# Fitting a helical minibinder to a DUF6916 protein

A binding site built from beta strands and loops poses a mixed chemical problem. Its greasy side chains favor burial, while its exposed backbone groups need hydrogen-bond partners to replace any water they lose. A helical binder, whose own backbone is mostly spoken for, must meet both needs largely with side chains.

The target here is a DUF6916 domain-containing protein from Gammaproteobacteria. All structures and binding effects below are computed predictions, not measurements.

Target sequence: MYPMPSYALLSEAVGQSFHLWLSPEQVLPVELLGVEEGIAMTPRHHCYHAHFVLPPQCSLPQDVYRLGPPGEEGWALLLTPGQPVEDGRHVLQAVFHTDRPA

Starting minibinder, 64 residues: QNLSFKELKERLEQAVQVLLEKKGLGEEKVKEIVKEAKKLLDEPEPDPDKVREFIKEIWEFIKQ

The binder's first helix lies across target strand residues L78, V95 and H97, reaching loops at target M4 and M41. Helix 2 meets target Q62 and D63. Each variant is compared with the parent sequence, the best design so far. Residues belong to the binder unless marked as the target's.

## 1. R11V+V18Y+K38Q

Could R11V+V18Y+K38Q weaken the interaction with the target?

Result: Yes, it is predicted to, so the parent stays.

In the parent, R11 rests against target M41, V18 meets target H97, and K38 forms a salt bridge with target D63. The variant cannot be placed reliably. Lost reach, added bulk or lost positive charge could each be responsible.

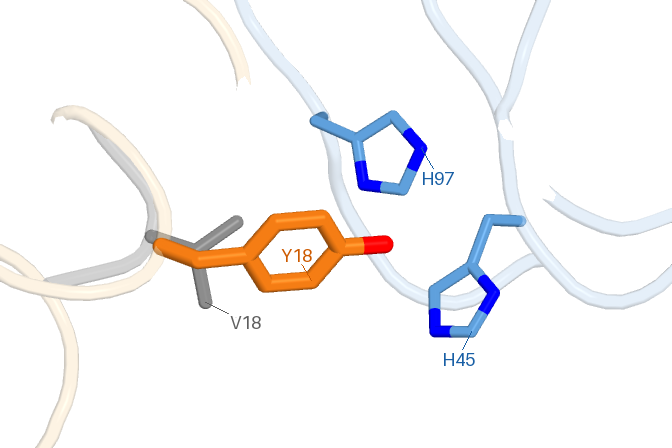
V18Y overlaid on the parent's pose near target H45 and H97, with the old side chain gray, the new one orange and target residues blue. Only one of the repeated predictions is pictured each time, with dashes for its possible hydrogen bonds; the text follows the consensus of the predictions, so the two can differ.

## 2. E13D+L20A+E21D

Does E13D+L20A+E21D lose or gain affinity relative to the parent sequence?

Result: It loses a great deal of predicted affinity and is dropped.

All three mutations shorten helix 1 side chains that touch the target: E13 at target L78 and V95, L20 at target V64, and E21 at target M4. They may no longer reach, though no dependable pose is available to check.

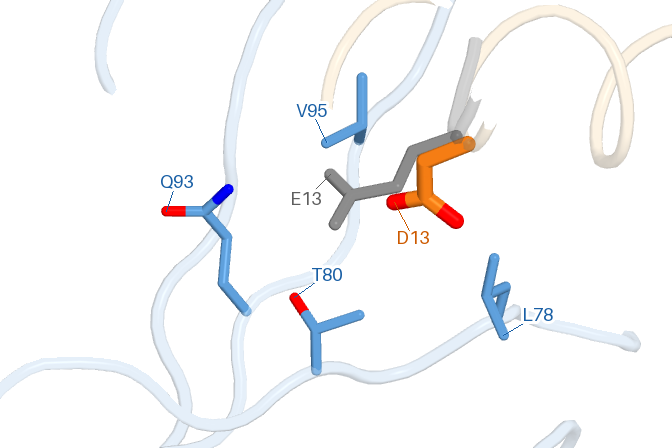
E13D overlaid on the parent's pose beside target L78, T80, Q93 and V95.

## 3. E21A

True or false: the E21A variant and the parent sequence bind about equally?

Result: True, as modelled, and the parent is retained.

Alanine preserves the contact with target M4, suggesting that the carboxylate is dispensable. Its backbone also hydrogen-bonds to that of target Y2, which K23 now touches, without evident benefit.

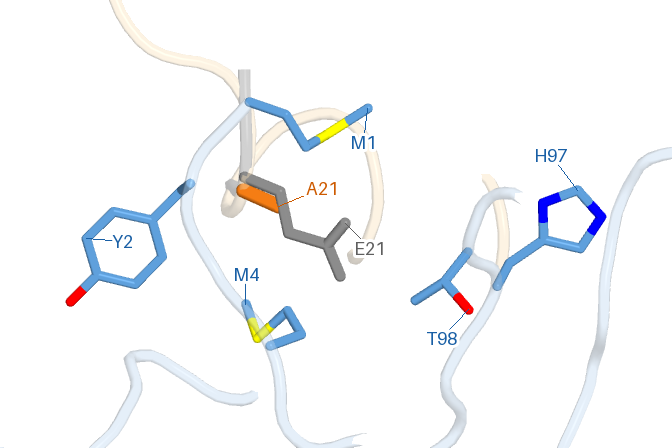
E21A with target M1, Y2, M4, H97 and T98.

## 4. E53D

Does the binder bind the target better with E53D?

Result: No, predicted binding is about the same, and E53 stays.

Neither acid makes a lasting target contact from this helix 3 position.

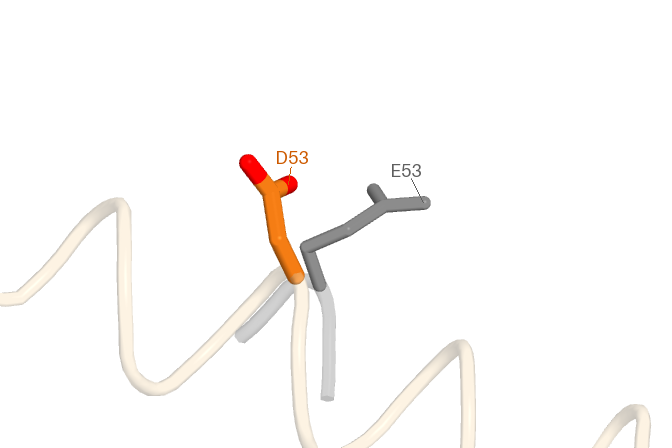
E53D, with no target residue close enough to draw.

## 5. Q14A+Q17N+W59Y

Could Q14A+Q17N+W59Y weaken the interaction?

Result: Unlikely; it is predicted to strengthen it, and this variant becomes the parent.

Q14 hydrogen-bonds to the backbone of target I39 and touches target C47 and H97, whereas A14 nestles against target V95, F96 and H97. Shortening Q17 to asparagine moves its hydrogen bonds from the backbone of target A76 and L78 to that of target L78 and V95. On helix 3, W59 grazes target M41 and H97, and Y59 only the latter.

Smaller side chains plausibly let helix 1 settle more snugly, since E7, L20 and E21 gain contacts with target I39, L77 and P3, respectively. No single mutation can take the credit.

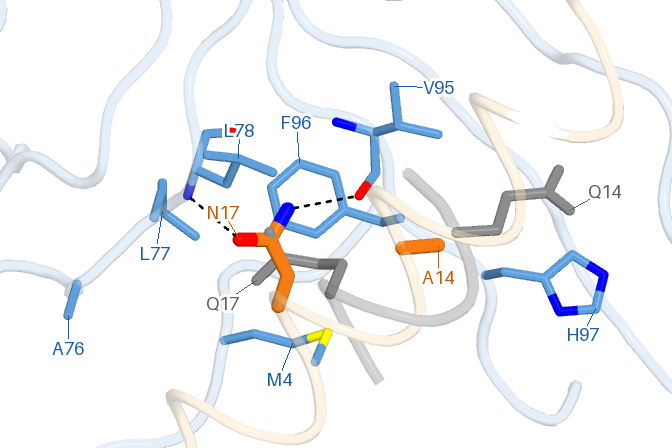
Q17N and Q14A among target A76, L77, L78, V95, F96 and H97.

## 6. N17D+L20M+K38G

Is affinity lost or gained with N17D+L20M+K38G?

Result: Predicted affinity falls sharply, and the parent stands.

No trustworthy pose emerges, so chemistry is the only guide. Unlike N17, aspartate cannot donate side-chain hydrogen bonds to the target backbone. Methionine reshapes the contact with target V64, A76 and L77, while glycine removes the salt bridge to target D63 and may loosen helix 2.

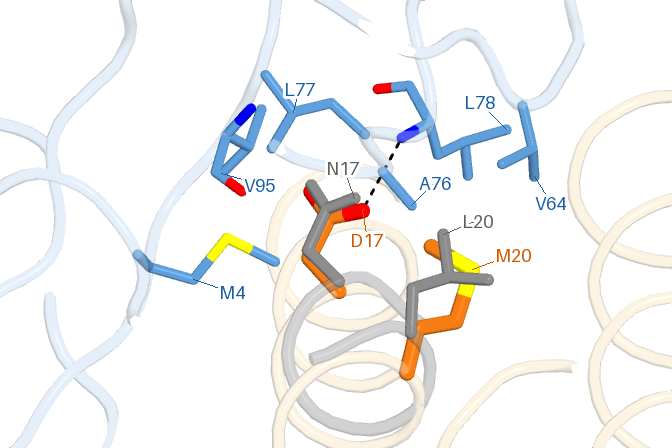
N17D and L20M near target V64, A76, L77, L78 and V95.

## 7. V16M+E21L+K38H

Claim: V16M+E21L+K38H binds about as well as the parent sequence. True or false?

Result: False; it is predicted to bind far worse and is discarded.

In the parent, V16 leans on target L78, E21 meets target P3 and M4, and K38 pairs with target D63. Methionine might crowd the strand, and mostly neutral histidine is a poor salt-bridge partner, but the variant's placement is too uncertain to tell.

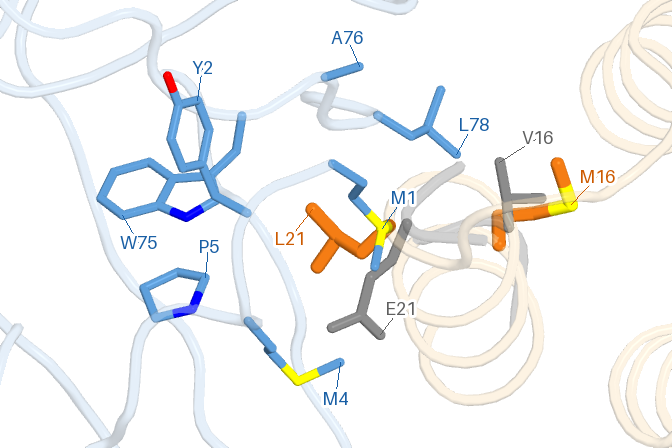
E21L and V16M near target residues including Y2, M4, A76 and L78.

## 8. E21A

Does the current parent bind better with E21A?

Result: Yes, computed binding improves, and A21 is carried forward.

Alanine keeps glutamate's contacts with target P3 and M4 but gives up a hydrogen bond to the latter's backbone. N17 gains a contact with target F96, while E7 leaves target I39.

Avoiding a partly buried charge may help. However, the same mutation is neutral in variant 3, so its value apparently depends on the mutations adopted since.

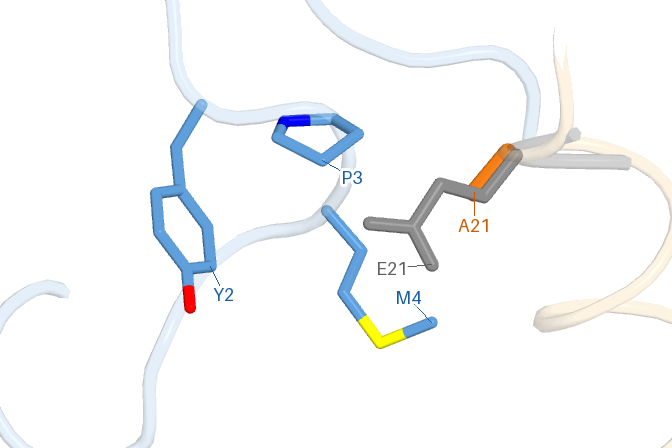
E21A beside target Y2, P3 and M4.

## 9. D42Y

Might D42Y weaken the interaction?

Result: Unlikely; it is expected to stay similar, so the parent is unchanged.

On helix 2, D42 only brushes target Q62, and tyrosine finds no stable partner. N17 loses touch with target F96 at no apparent cost.

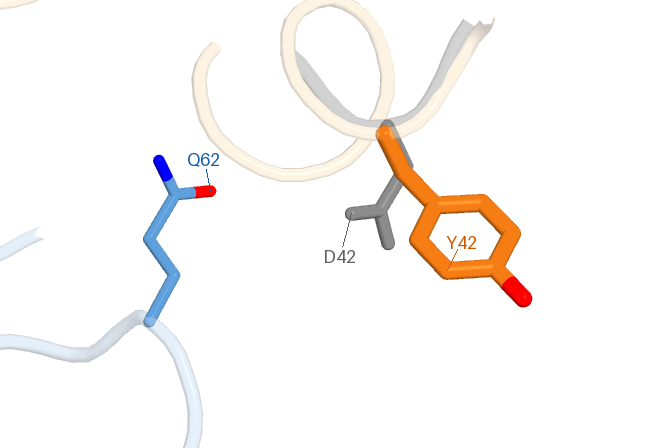
D42Y near target Q62.

## 10. R11F

Does R11F gain or lose affinity against the parent sequence?

Result: It loses predicted affinity, so R11 remains.

Arginine hydrogen-bonds to the backbone of target I39 while lying along target M41 and H97. Phenylalanine contacts target I39, A40 and M41 but cannot make that bond, and the ring's packing seems not to compensate. Contacts from N17 to target F96 and from A21 to target P3 also disappear.

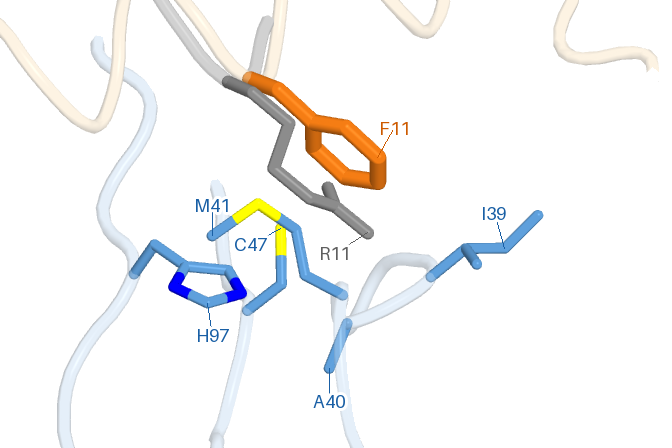
R11F with target I39, A40, M41, C47 and H97.

## 11. R11P+Y59Q

True or false: R11P+Y59Q and the parent sequence bind about equally?

Result: False; modelled binding is far worse, and the variant is rejected.

Proline holds none of arginine's contacts, Q59 loses tyrosine's light touch on target H97, and the binder shifts position. Proline also lacks the backbone NH that helices rely on, so it may distort helix 1.

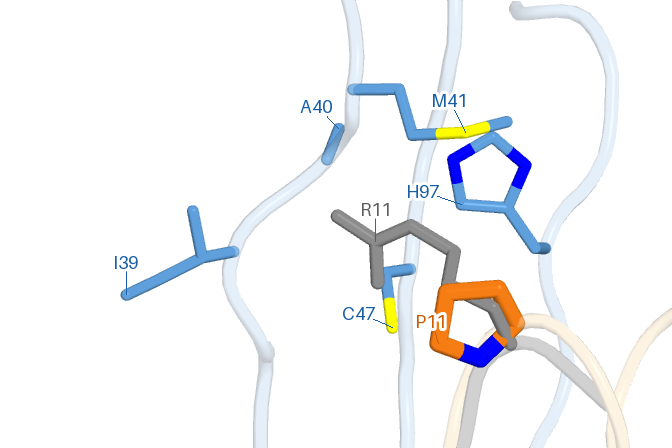
R11P with target I39, A40, M41, C47 and H97.

## 12. E13R+A14Q+E27D

Is binding better with E13R+A14Q+E27D?

Result: No, it is predicted to be worse, and the parent stays.

R13 still touches target L78 and T80, but lacks glutamate's hydrogen bond to the latter and its contact with target V95. Q14 and N17 both lose target F96, although N17 gains packing against target L78 and V34 against target V64. Loop position 27 remains unengaged, so the larger residues at 13 and 14 are the likelier culprits.

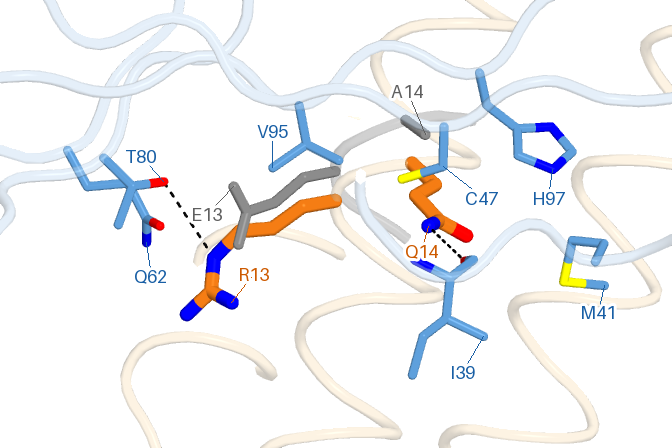
E13R and A14Q near target residues including T80, V95 and H97.

## 13. E13D+L20V

Could E13D+L20V weaken the interaction?

Result: Yes, the predicted weakening is large, and neither mutation is kept.

D13 retains the hydrogen bond to target T80 but no longer packs against it. V20 reaches target V64 and A76 but not target L77. Elsewhere, A21 loses target M4 and N17 loses target F96, while new contacts form at target D63 and V64. Shorter reach may matter, though these modest changes do not fully explain so large a drop.

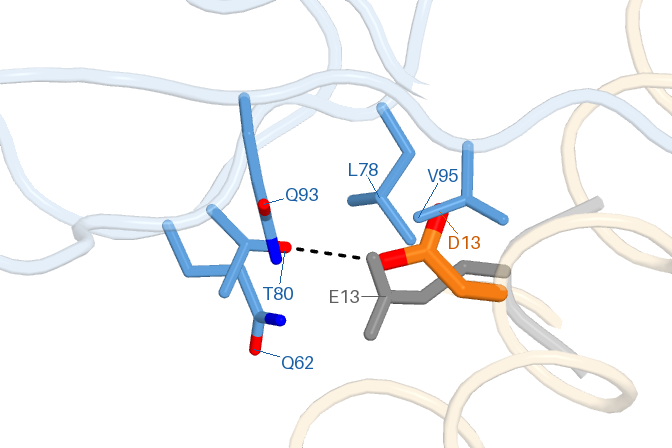
D13 replacing E13 beside target Q62, L78, T80, Q93 and V95.

## 14. D49K

Does D49K lose or gain affinity?

Result: Neither, by prediction, so D49 is retained.

This helix 3 position has no persistent target contact with either charge. Elsewhere, E13 gains a hydrogen bond to target Q93, and N17 slips off target F96.

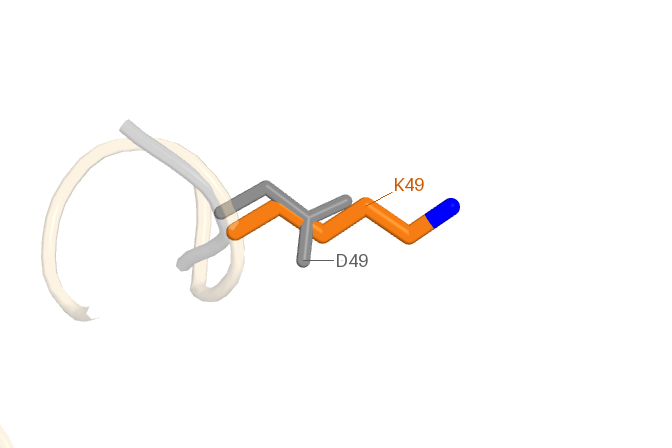
D49K, with no target residue near enough to show.

## 15. E13P+N17E+Y59R

Claim: E13P+N17E+Y59R matches the parent sequence in binding. True or false?

Result: False; computed binding is far worse, and the variant is set aside.

The model finds no convincing placement. Proline removes the side chain that bonds to target T80 and may bend helix 1. Glutamate cannot donate hydrogen bonds to the target backbone as N17 can, and R59 adds charge where tyrosine skims target H97.

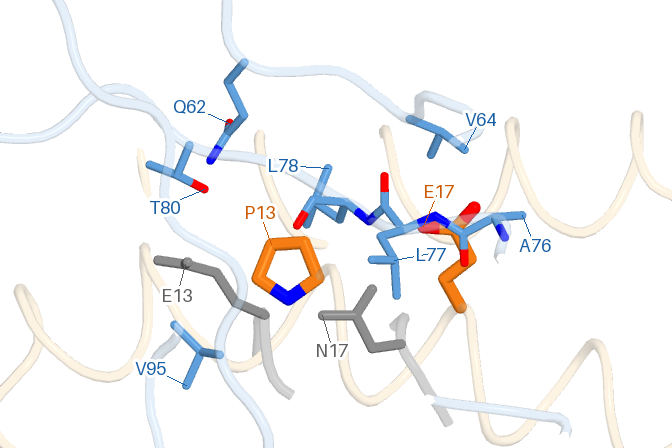
N17E and E13P overlaid on the parent's pose near target L77, L78, T80 and V95.

## 16. K22E+D42L

Does the binder bind better with K22E+D42L?

Result: Yes, predicted binding improves, making this the new parent.

On helix 1, K22 has no steady partner, while E22 just grazes target M1. L42 gives up aspartate's faint contact with target Q62. Loop residue L25 now meets target V64, and N17 leaves target F96. These peripheral changes do not clearly explain the gain, and neither mutation is tested alone.

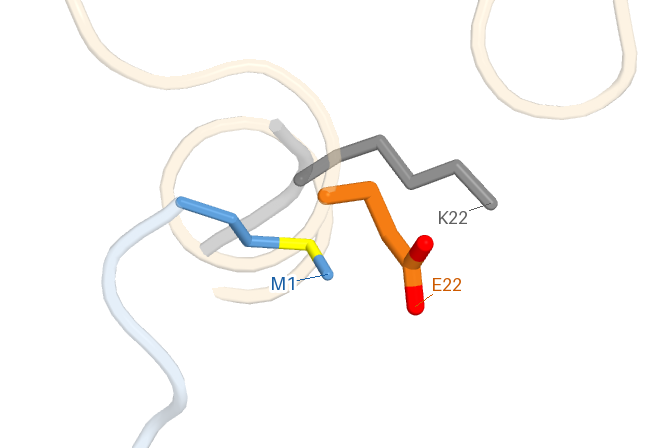
K22E near target M1.

## 17. V18S+K38M

Could V18S+K38M weaken the interaction?

Result: Unlikely; it is modelled as similar, and the parent is kept.

Serine only brushes target M4 and H97, where valine sits against target M4. M38 trades the salt bridge for packing along target Q62, D63 and L78, and N17 regains target F96. The salt bridge thus looks replaceable, although opposing effects could be cancelling.

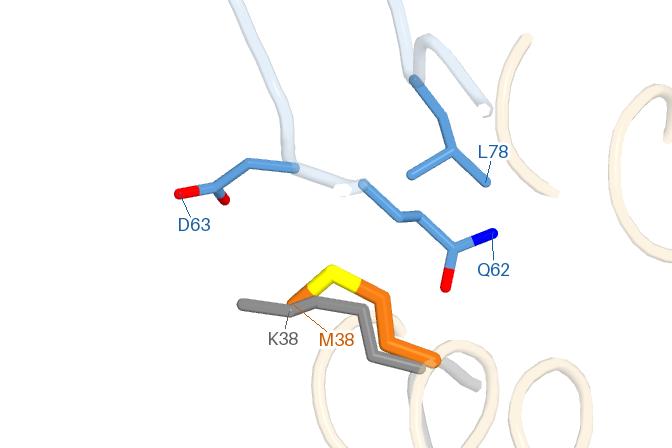
K38M beside target Q62, D63 and L78.

## 18. R11P+L20P+L25S

Is affinity gained or lost with R11P+L20P+L25S?

Result: Much of the predicted affinity is lost, and the parent stands.

The mutations remove R11's bond to target I39, L20's fit against target V64 and L77, and L25's hydrophobic contact with target V64. Two prolines may also disrupt helix 1, but there is no reliable pose to inspect.

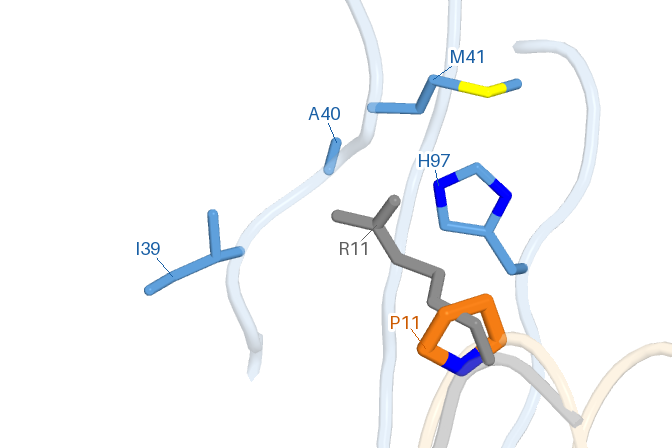
R11P overlaid on the parent's pose near target I39, A40, M41 and H97.

## 19. F5L+R11F

True or false: F5L+R11F binds about as well as the parent sequence?

Result: False; it is predicted to bind worse and is not adopted.

Position 5 has no lasting target contact either way. F11 touches target A40, M41 and H97 but again lacks arginine's bond to target I39. A21 also loses target M4, and L25 loses target V64. Given variant 10, R11F is the probable cause.

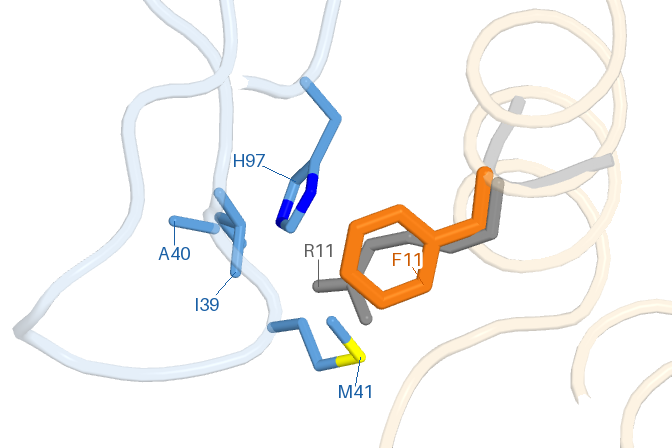
R11F beside target I39, A40, M41 and H97.

## What this target wants from a binder

The best design is variant 16, which carries Q14A+Q17N+E21A+K22E+D42L+W59Y. It is predicted to bind far better than the start, with a confidently modelled interface.

Final sequence: QNLSFKELKERLEAAVNVLLAEKGLGEEKVKEIVKEAKKLLLEPEPDPDKVREFIKEIYEFIKQ

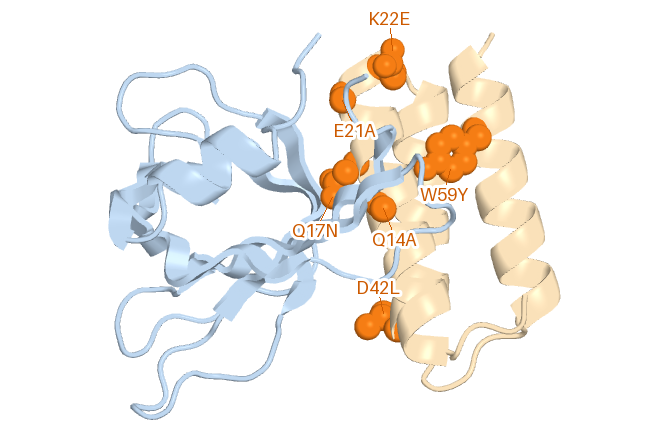
The final complex, with the target pale blue, the binder pale orange and side chains that differ from the start as orange spheres.

Helix 1 carries the interface, and the predictions favor polar side chains of well-matched length along it. Arginine at 11 bonds to the backbone of target I39, glutamate at 13 to target T80, and asparagine at 17 to the backbone of target L78 and V95. E10 bonds to target H49 but is never varied.

Between these, the predictions favor close nonpolar packing: alanine at 14 against target V95, F96 and H97, alanine at 21 against target P3 and M4, and leucine at 20 reaching target V64 and L77. V16 covers target L78, while L25, V34 and L41 line the flank at target V64 and Q62. Position 38 appears to accept either lysine's salt bridge or methionine's packing.

The predictions disfavor prolines in helix 1, phenylalanine at 11, acids at 17, and shortening 13 and 20 together. Most of these lessons come from combined mutations, so they are best treated as preferences within this interface, where even one mutation's effect can depend on the rest of the sequence.